# Substitutions in a minibinder against a metal-sensitive transcriptional regulator

The target, a metal-sensitive transcriptional regulator from Chloroflexota: MRTSKEDALKRLSYIEGHLRGIRKMVEEDAYCVDILKQTHAIGRALDKFDEVLVRDHIGHCVPEGIRDGRDEQVLGELVQLFEVSRR

The starting design, a 92-residue minibinder: SEEEEDEEARKLLEAMQGAYAALFRYLKELMKKGSGKEDEEIFAHLLILAVKTMIKILKKMKNPTKRDKKLIKRLKRRLKRLKRIRRRIRAR

In silico complex, binder last:
Amino acid sequence: MRTSKEDALKRLSYIEGHLRGIRKMVEEDAYCVDILKQTHAIGRALDKFDEVLVRDHIGHCVPEGIRDGRDEQVLGELVQLFEVSRR
Amino acid sequence: SEEEEDEEARKLLEAMQGAYAALFRYLKELMKKGSGKEDEEIFAHLLILAVKTMIKILKKMKNPTKRDKKLIKRLKRRLKRLKRIRRRIRAR
Repeated sequence: MRTSKEDALKRLSYIEGHLRGIRKMVEEDAYCVDILKQTHAIGRALDKFDEVLVRDHIGHCVPEGIRDGRDEQVLGELVQLFEVSRR
Repeated sequence: SEEEEDEEARKLLEAMQGAYAALFRYLKELMKKGSGKEDEEIFAHLLILAVKTMIKILKKMKNPTKRDKKLIKRLKRRLKRLKRIRRRIRAR
């Protein structure tokens, strides 16, 4: 069983619910600082979600690629994930 | 320019340090759980490749700083540690 899929979906559900709450705050003219605190919380939740995806990739695709002799490709792809997160 | 090339190399090194940290954390977890020699060797190999690649990038710099040269020394120590870890894995 892939527990990482369950964890990823659970984290996405949290983000979806949080976004709906922010939409309601905007509709009700909530104070903008309170809204910004919530958007920062979503940012942290997305970071956690990304960690789940990276861990899943490392646990499955990386060993498979090394066994197939694709060492430098596998390293390069993983490095690209961190380049994207740095932009 | 040479300055732009060196700065691009530093950005790549930063990304490689992130990848290294994630891979090393995963290797430590595998070793703690006793997850099997083959997987531990795969990650040790990949960590060694990552460190060797970072050293190669640093050595190609046109105008290395004092900090860049210190990083080479740290990476060489890290390489020795990783090779020792790989030997211990293989001996099991």

The site was a mostly helical stretch of the target from Glu51 to Arg86. It offered a nonpolar surface, including Ile58, Val62, Pro63, Ile66, Leu75, Leu78, Val79 and Phe82, among charged residues such as Arg55, Arg67, Asp71 and Glu83. The binder's first helix lay against the target's Arg55 to Gly59 and Leu78 to Arg86, while its second ran from Ile58 to Leu75.

Every structure and every effect on binding described here came from computation, and none was measured. Each trial altered the binder and was compared with the working design, meaning the best one up to that point.

Trial 1. Glutamate 14 went to glutamine, alanine 15 to aspartate and alanine 19 to arginine. Glu14 had formed a salt bridge with the target's Arg86, Ala15 had touched its Phe82 and Glu83, and Ala19 its Leu78, Val79 and Phe82. The set was predicted to weaken binding and was dropped. No reliable complex emerged. Placing charges against nonpolar side chains may have been costly, but so may losing the salt bridge.

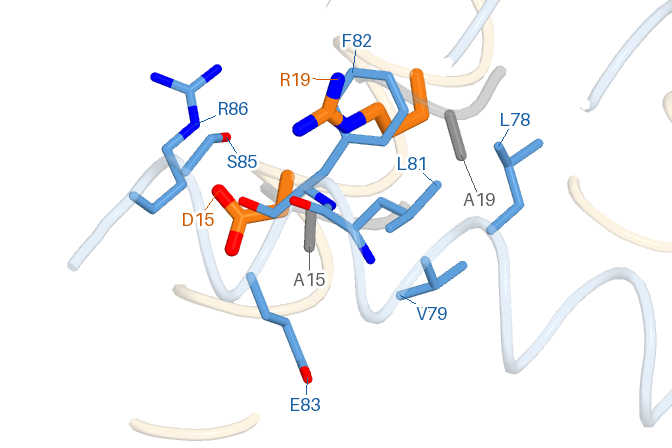
Alanine 19 to arginine and alanine 15 to aspartate, overlaid on the earlier pose near the target's Leu78, Val79, Phe82 and Glu83, with old side chains gray, new ones orange and target residues blue. These views use one predicted model apiece and draw its polar contacts as dashes; the text goes by what most predictions agree on, which may be fewer bonds.

Trial 2. Phenylalanine 43 became leucine and leucine 46 became tyrosine. Phe43 had rested on the target's Ile58, Val62 and Pro63, and Leu46 on its Ile66 and Leu75. Binding was predicted to weaken, and neither substitution was kept. The binder could not be placed with confidence. Shrinking one side chain and enlarging its neighbor perhaps spoiled a close fit.

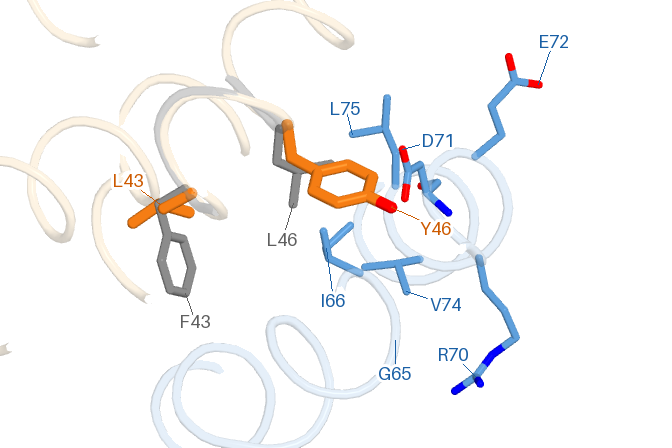
Leucine 46 to tyrosine and phenylalanine 43 to leucine, overlaid on the earlier pose near the target's Ile66, Val74 and Leu75.

Trial 3. This trial combined alanine 22 to glycine, glutamate 38 to lysine and leucine 49 to isoleucine. The original residues had met, respectively, the target's Phe82, its Arg67, and its Asp71, Glu72 and Leu75. The combination was predicted to weaken binding and was set aside. Its pose was uncertain. Glycine can destabilize a helix, lysine could repel Arg67, and isoleucine branches differently from leucine, so any of them might have contributed.

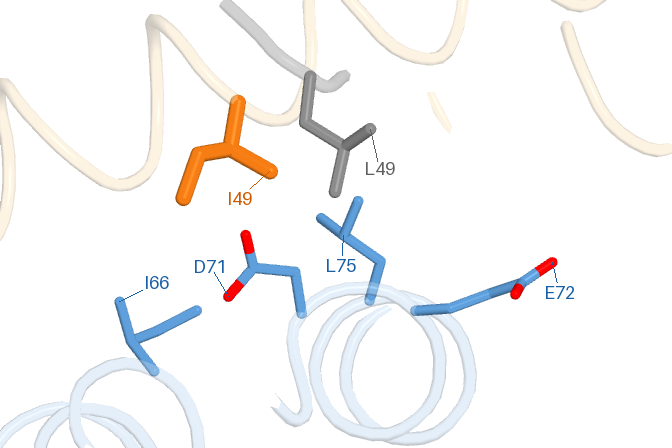
Leucine 49 to isoleucine, with the target's Ile66, Asp71, Glu72 and Leu75.

Trial 4. Leucine 49, which lay against the target's Asp71, Glu72 and Leu75, was changed to phenylalanine. This was predicted to strengthen binding, and Phe49 entered the working design. The ring touched the same residues, probably covering more of Leu75 and the carbon portions of the acidic side chains.

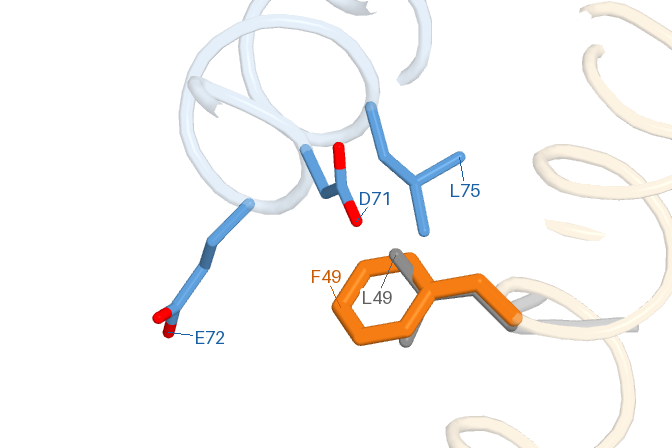
Leucine 49 to phenylalanine, with the target's Asp71, Glu72 and Leu75.

Trial 5. Isoleucine 42, in contact with the target's Pro63, Ile66 and Arg67, became aspartate. The substitution was predicted to weaken binding, so Ile42 stayed. Asp42 still touched Pro63 and Ile66 and formed a salt bridge with Arg67. That pairing apparently did not repay the cost of stripping water from a carboxylate beside nonpolar residues.

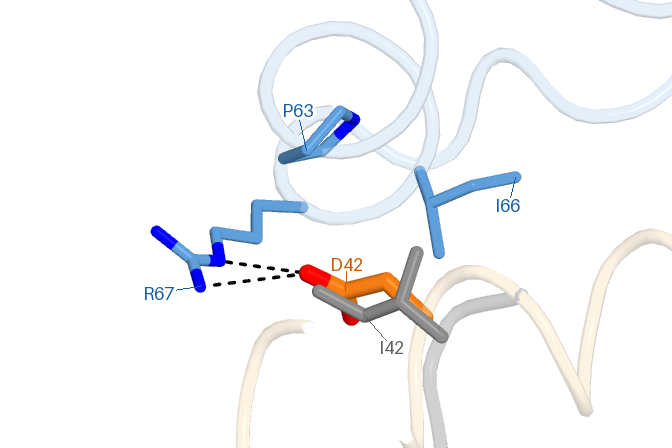
Isoleucine 42 to aspartate, with the target's Pro63, Ile66 and Arg67.

Trial 6. Alanine 22, which only grazed the target's Ile58 and Phe82, went to tyrosine. Binding was predicted to strengthen, and the substitution was carried forward. Tyr22 packed against the target's Glu51, Val54, Ile58 and Phe82 and hydrogen-bonded to Glu51. It seems to have filled a vacant space, with a ring suited to the nonpolar walls and a hydroxyl suited to the acidic rim.

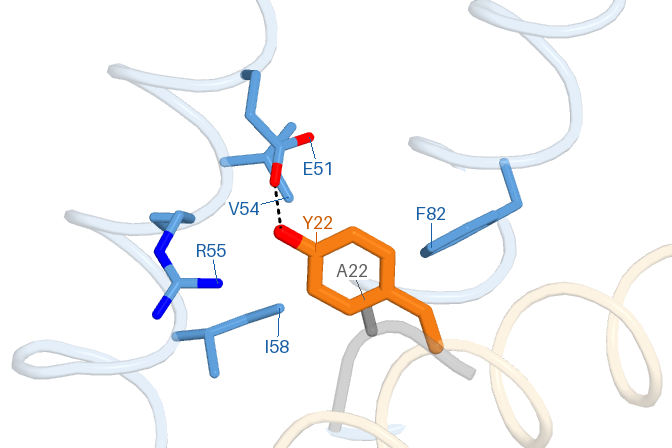
Alanine 22 to tyrosine, with the target's Glu51, Val54, Ile58 and Phe82.

Trial 7. Alanine 15 became isoleucine, alanine 19 became valine and phenylalanine 24 became serine. By now Ala15 touched the target's Glu83 and Ala19 its Phe82, while Phe24 had no stable contact. Together they were predicted to strengthen binding, and all joined the working design. Ile15 reached the target's Val79 as well as Glu83, Val19 met its Leu78, Val79 and Phe82, and Ser24 stayed off the interface. Fuller nonpolar packing was a plausible cause, though no single substitution could be credited.

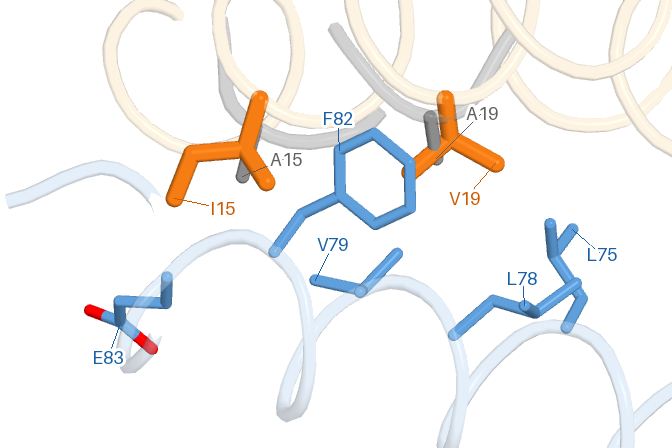
Alanine 19 to valine and alanine 15 to isoleucine, with the target's Leu78, Val79, Phe82 and Glu83.

Trial 8. Aspartate 39 went to leucine and alanine 50 to valine. Asp39 was by then only brushing the target's Arg67, and Ala50 sat on its Leu75. The pair was predicted to strengthen binding and was retained. Leu39 found the target's Pro63 and Val50 stayed on Leu75. Elsewhere the binder's Leu12 gained the target's Val79 as Val19 lost it. Either substitution could have helped by burying more nonpolar surface.

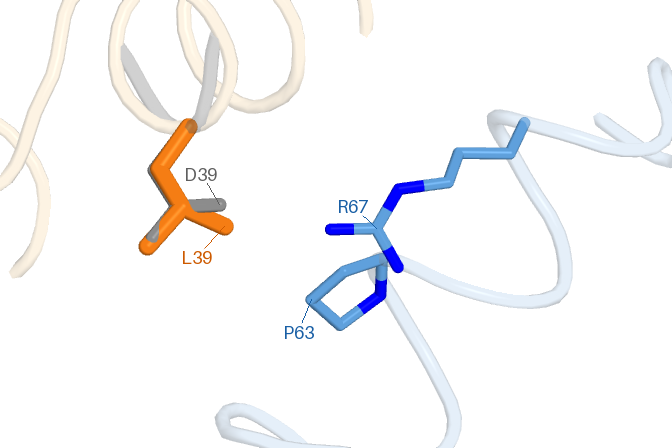
Aspartate 39 to leucine, with the target's Pro63 and Arg67.

Trial 9. Isoleucine 15, resting on the target's Val79 and Glu83, was changed to methionine. This was predicted to weaken binding and was not adopted. Met15 had the same partners, so its contacts did not explain the result. A flexible chain may pay more to settle into place than a compact, branched one.

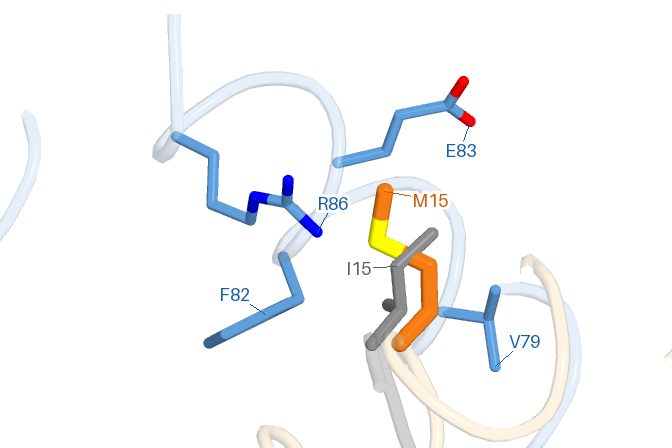
Isoleucine 15 to methionine, with the target's Val79, Phe82 and Glu83.

Trial 10. Leucine 23 became arginine and isoleucine 42 became asparagine. Leu23 had touched the target's Ile58, and Ile42 its Pro63, Ile66 and Arg67. The pair was predicted to weaken binding greatly and was discarded. No dependable pose was found. Both substitutions put polar groups against nonpolar surface, a likely cost that could not be divided between them.

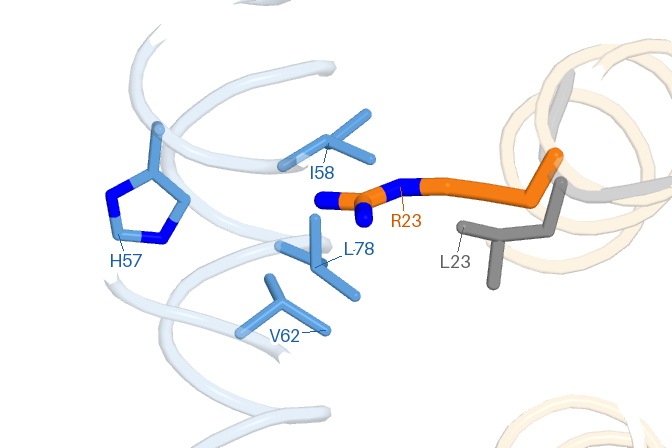
Leucine 23 to arginine, overlaid on the earlier pose near the target's Ile58, Val62 and Leu78.

Trial 11. Tyrosine 22 went to lysine. Its ring had lain among the target's Val54, Ile58 and Phe82, with a hydrogen bond to Glu51. Binding was predicted to weaken sharply, and Tyr22 remained. Lys22 kept contact with Ile58 and Phe82 but lost Val54 and made no salt bridge with Glu51. A slender, charged chain was presumably a poor replacement for a broad ring.

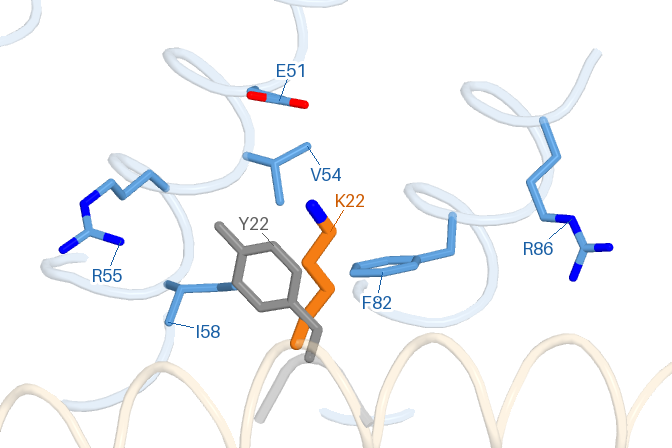
Tyrosine 22 to lysine, with the target's Glu51, Val54, Ile58 and Phe82.

Trial 12. Tyrosine 22 became serine, and leucine 39 became glutamate. Tyr22 had spanned the target's Glu51, Val54, Ile58 and Phe82, while Leu39 had covered its Pro63. These substitutions were predicted to weaken binding and were left behind. Ser22 touched only Phe82, and Glu39 held no lasting contact. Serine's hydroxyl was probably too close to the backbone to reach Glu51, though lost packing at either position could have mattered.

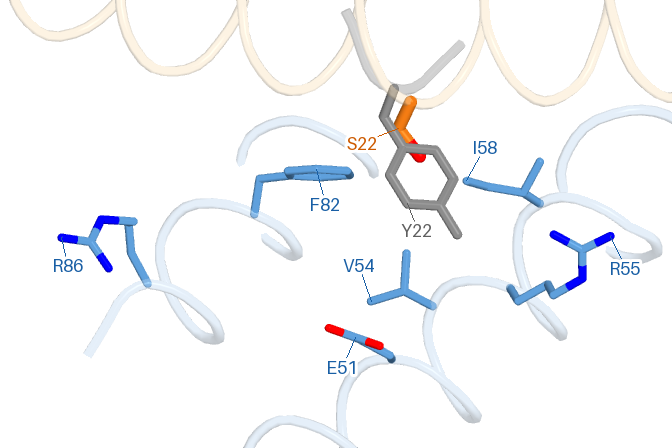
Tyrosine 22 to serine, with the target's Glu51, Val54, Ile58 and Phe82.

Trial 13. Tyrosine 22 went to aspartate, phenylalanine 43 to methionine and phenylalanine 49 to tryptophan. Tyr22 had occupied the space between the target's Glu51 and Phe82, Phe43 had met its Ile58, Val62 and Pro63, and Phe49 its Asp71, Glu72 and Leu75. The set was predicted to weaken binding severely and was rejected. With no trustworthy pose and several aromatic contacts altered at once, this trial alone could not locate the cause.

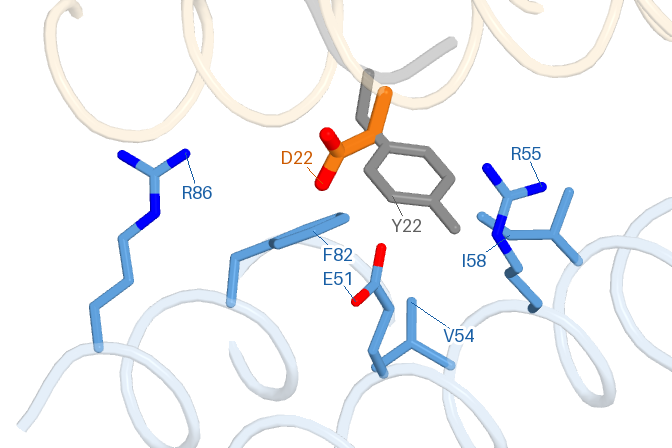
Tyrosine 22 to aspartate, with the target's Glu51, Val54, Ile58 and Phe82.

Trial 14. Tyrosine 26, lying on the target's Arg55 and Ile58, was changed to tryptophan. Binding was predicted to stay about the same, and the working design kept Tyr26. Trp26 additionally reached the target's Gly59, but the binder's Glu29 lost its salt bridge with Arg55. The gain and loss may have canceled.

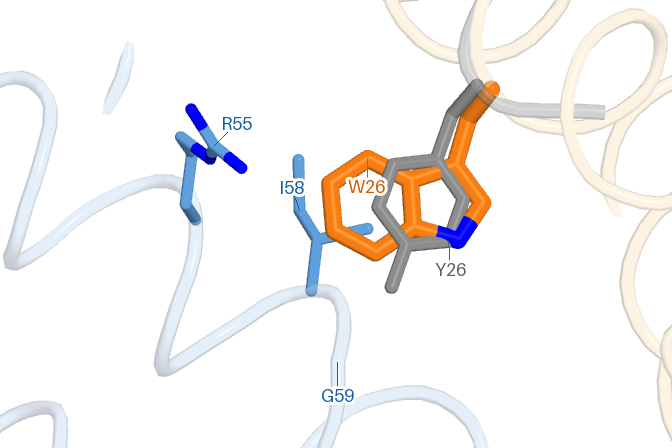
Tyrosine 26 to tryptophan, with the target's Arg55, Ile58 and Gly59.

Trial 15. Tyrosine 22 went to aspartate on its own, replacing the ring that contacted the target's Glu51, Val54, Ile58 and Phe82. This was predicted to weaken binding greatly and was not kept. The binder had no convincing placement, probably because a short carboxylate left the space unfilled and brought like charge toward Glu51. Since this substitution sufficed for a large loss, trial 13 said little about Met43 or Trp49.

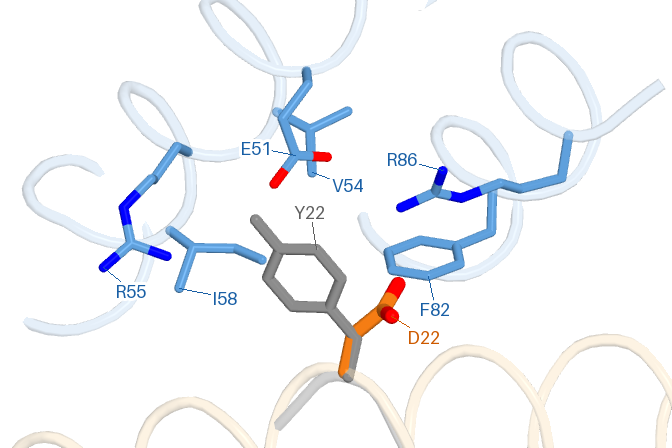
Tyrosine 22 to aspartate, overlaid on the earlier pose near the target's Glu51, Val54, Ile58 and Phe82.

Trial 16. Valine 50, seated on the target's Leu75, became lysine. Binding was predicted to weaken drastically, so Val50 stayed. The complex could not be modeled reliably. Alanine and valine had both fitted here, suggesting a snug, nonpolar spot unsuited to a long, charged side chain.

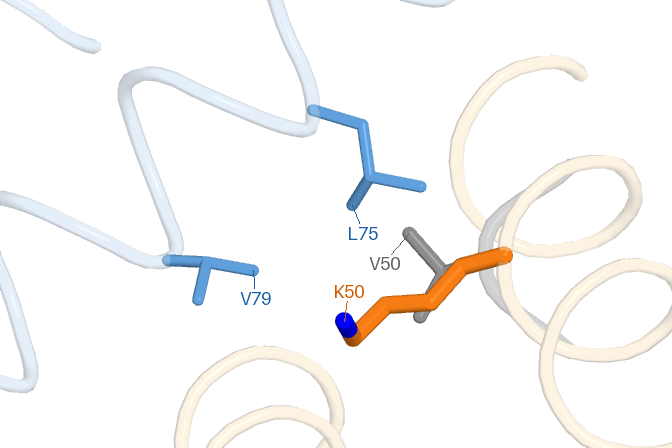
Valine 50 to lysine, with the target's Leu75 and Val79.

Trial 17. Isoleucine 15 and tyrosine 22 both returned to alanine. Ile15 had touched the target's Val79 and Glu83, and Tyr22 its Glu51, Val54, Ile58 and Phe82. The reversal was predicted to weaken binding substantially and was dropped. Ala15 merely skimmed the target and Ala22 retained only Phe82. The binder's Glu14 regained its salt bridge with the target's Arg86, which apparently could not make up for the lost packing and hydrogen bond.

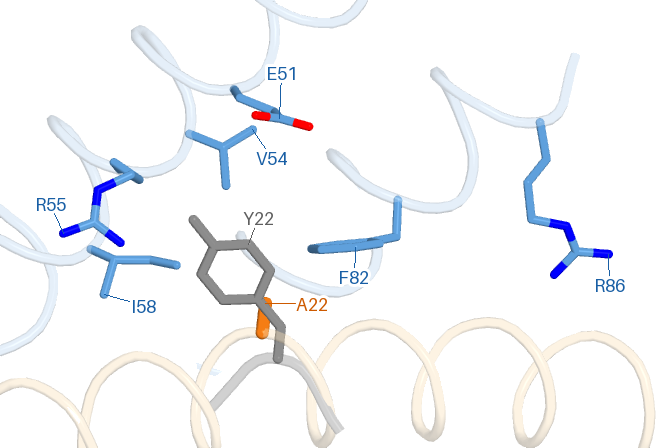
Tyrosine 22 to alanine, with the target's Glu51, Val54, Ile58 and Phe82.

Trial 18. Glutamate 29 went to asparagine and phenylalanine 43 to isoleucine. Glu29 had paired with the target's Arg55, and Phe43 had covered its Ile58, Val62 and Pro63. The pair was predicted to weaken binding, and neither was adopted. Asn29 had no consistent partner and Ile43 scarcely reached Ile58. The missing salt bridge, the reduced packing or both could have been responsible.

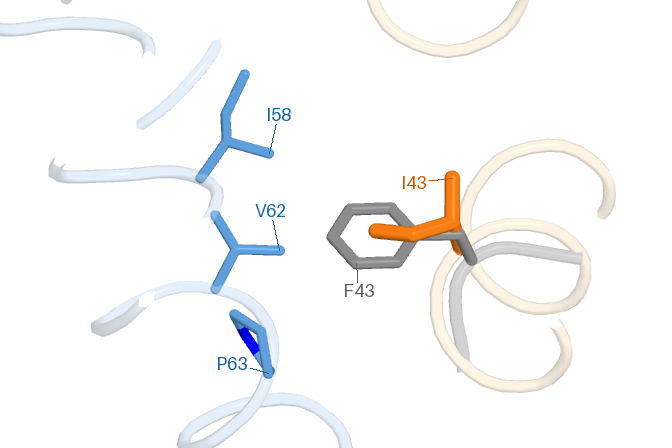
Phenylalanine 43 to isoleucine, with the target's Ile58, Val62 and Pro63.

Trial 19. Isoleucine 42, against the target's Pro63, Ile66 and Arg67, was changed to methionine. This was predicted to weaken binding, and Ile42 was retained. The partners were unchanged and offered no explanation. Taken with trial 5, the result suggested that isoleucine's branched shape mattered along with its nonpolar character.

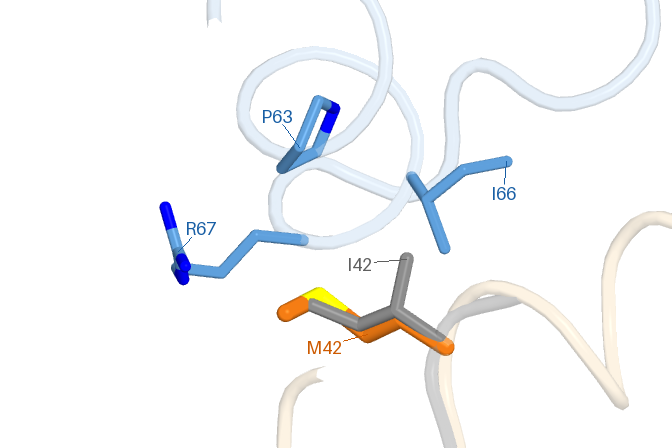
Isoleucine 42 to methionine, with the target's Pro63, Ile66 and Arg67.

The best design overall was the one reached in trial 8: SEEEEDEEARKLLEIMQGVYAYLSRYLKELMKKGSGKELEEIFAHLLIFVVKTMIKILKKMKNPTKRDKKLIKRLKRRLKRLKRIRRRIRAR

It differed from the start by Ile15, Val19, Tyr22, Ser24, Leu39, Phe49 and Val50. Its interface was modeled with confidence, and it was predicted to bind far more strongly than the starting design.

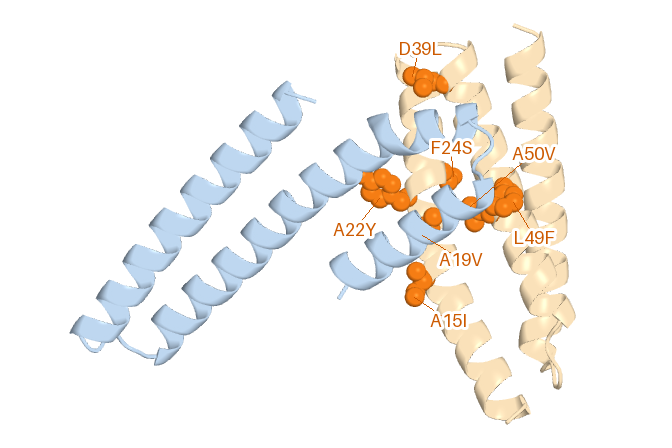
The final complex, with the target pale blue, the binder pale orange and side chains that differ from the start as orange spheres.

The predictions favored well-fitted nonpolar side chains along both binder helices. On the first, the clearest preference was for tyrosine at position 22, packing on the target's Val54, Ile58 and Phe82 and hydrogen-bonding to its Glu51. Isoleucine suited position 15 better than methionine, while Val19 and Leu23 covered the target's Leu78, Phe82 and Ile58. Position 26 accepted either tyrosine or tryptophan.

On the second helix, the predictions favored isoleucine at 42 against the target's Pro63 and Ile66, and phenylalanine at 49 and a small nonpolar residue at 50 over its Leu75. The binder's Leu39, Phe43 and Leu46 completed this surface, though they were never tested singly. At the edges, its Glu29, Glu38 and His45 paired with the target's Arg55, Arg67 and Asp71, respectively.

The predictions argued against charge at binder positions 22, 42 and 50, even where a salt bridge formed, and against flexible methionine in place of either interface isoleucine. They also disfavored the variants that shrank Tyr22 or replaced Phe43, although most of those carried other substitutions too.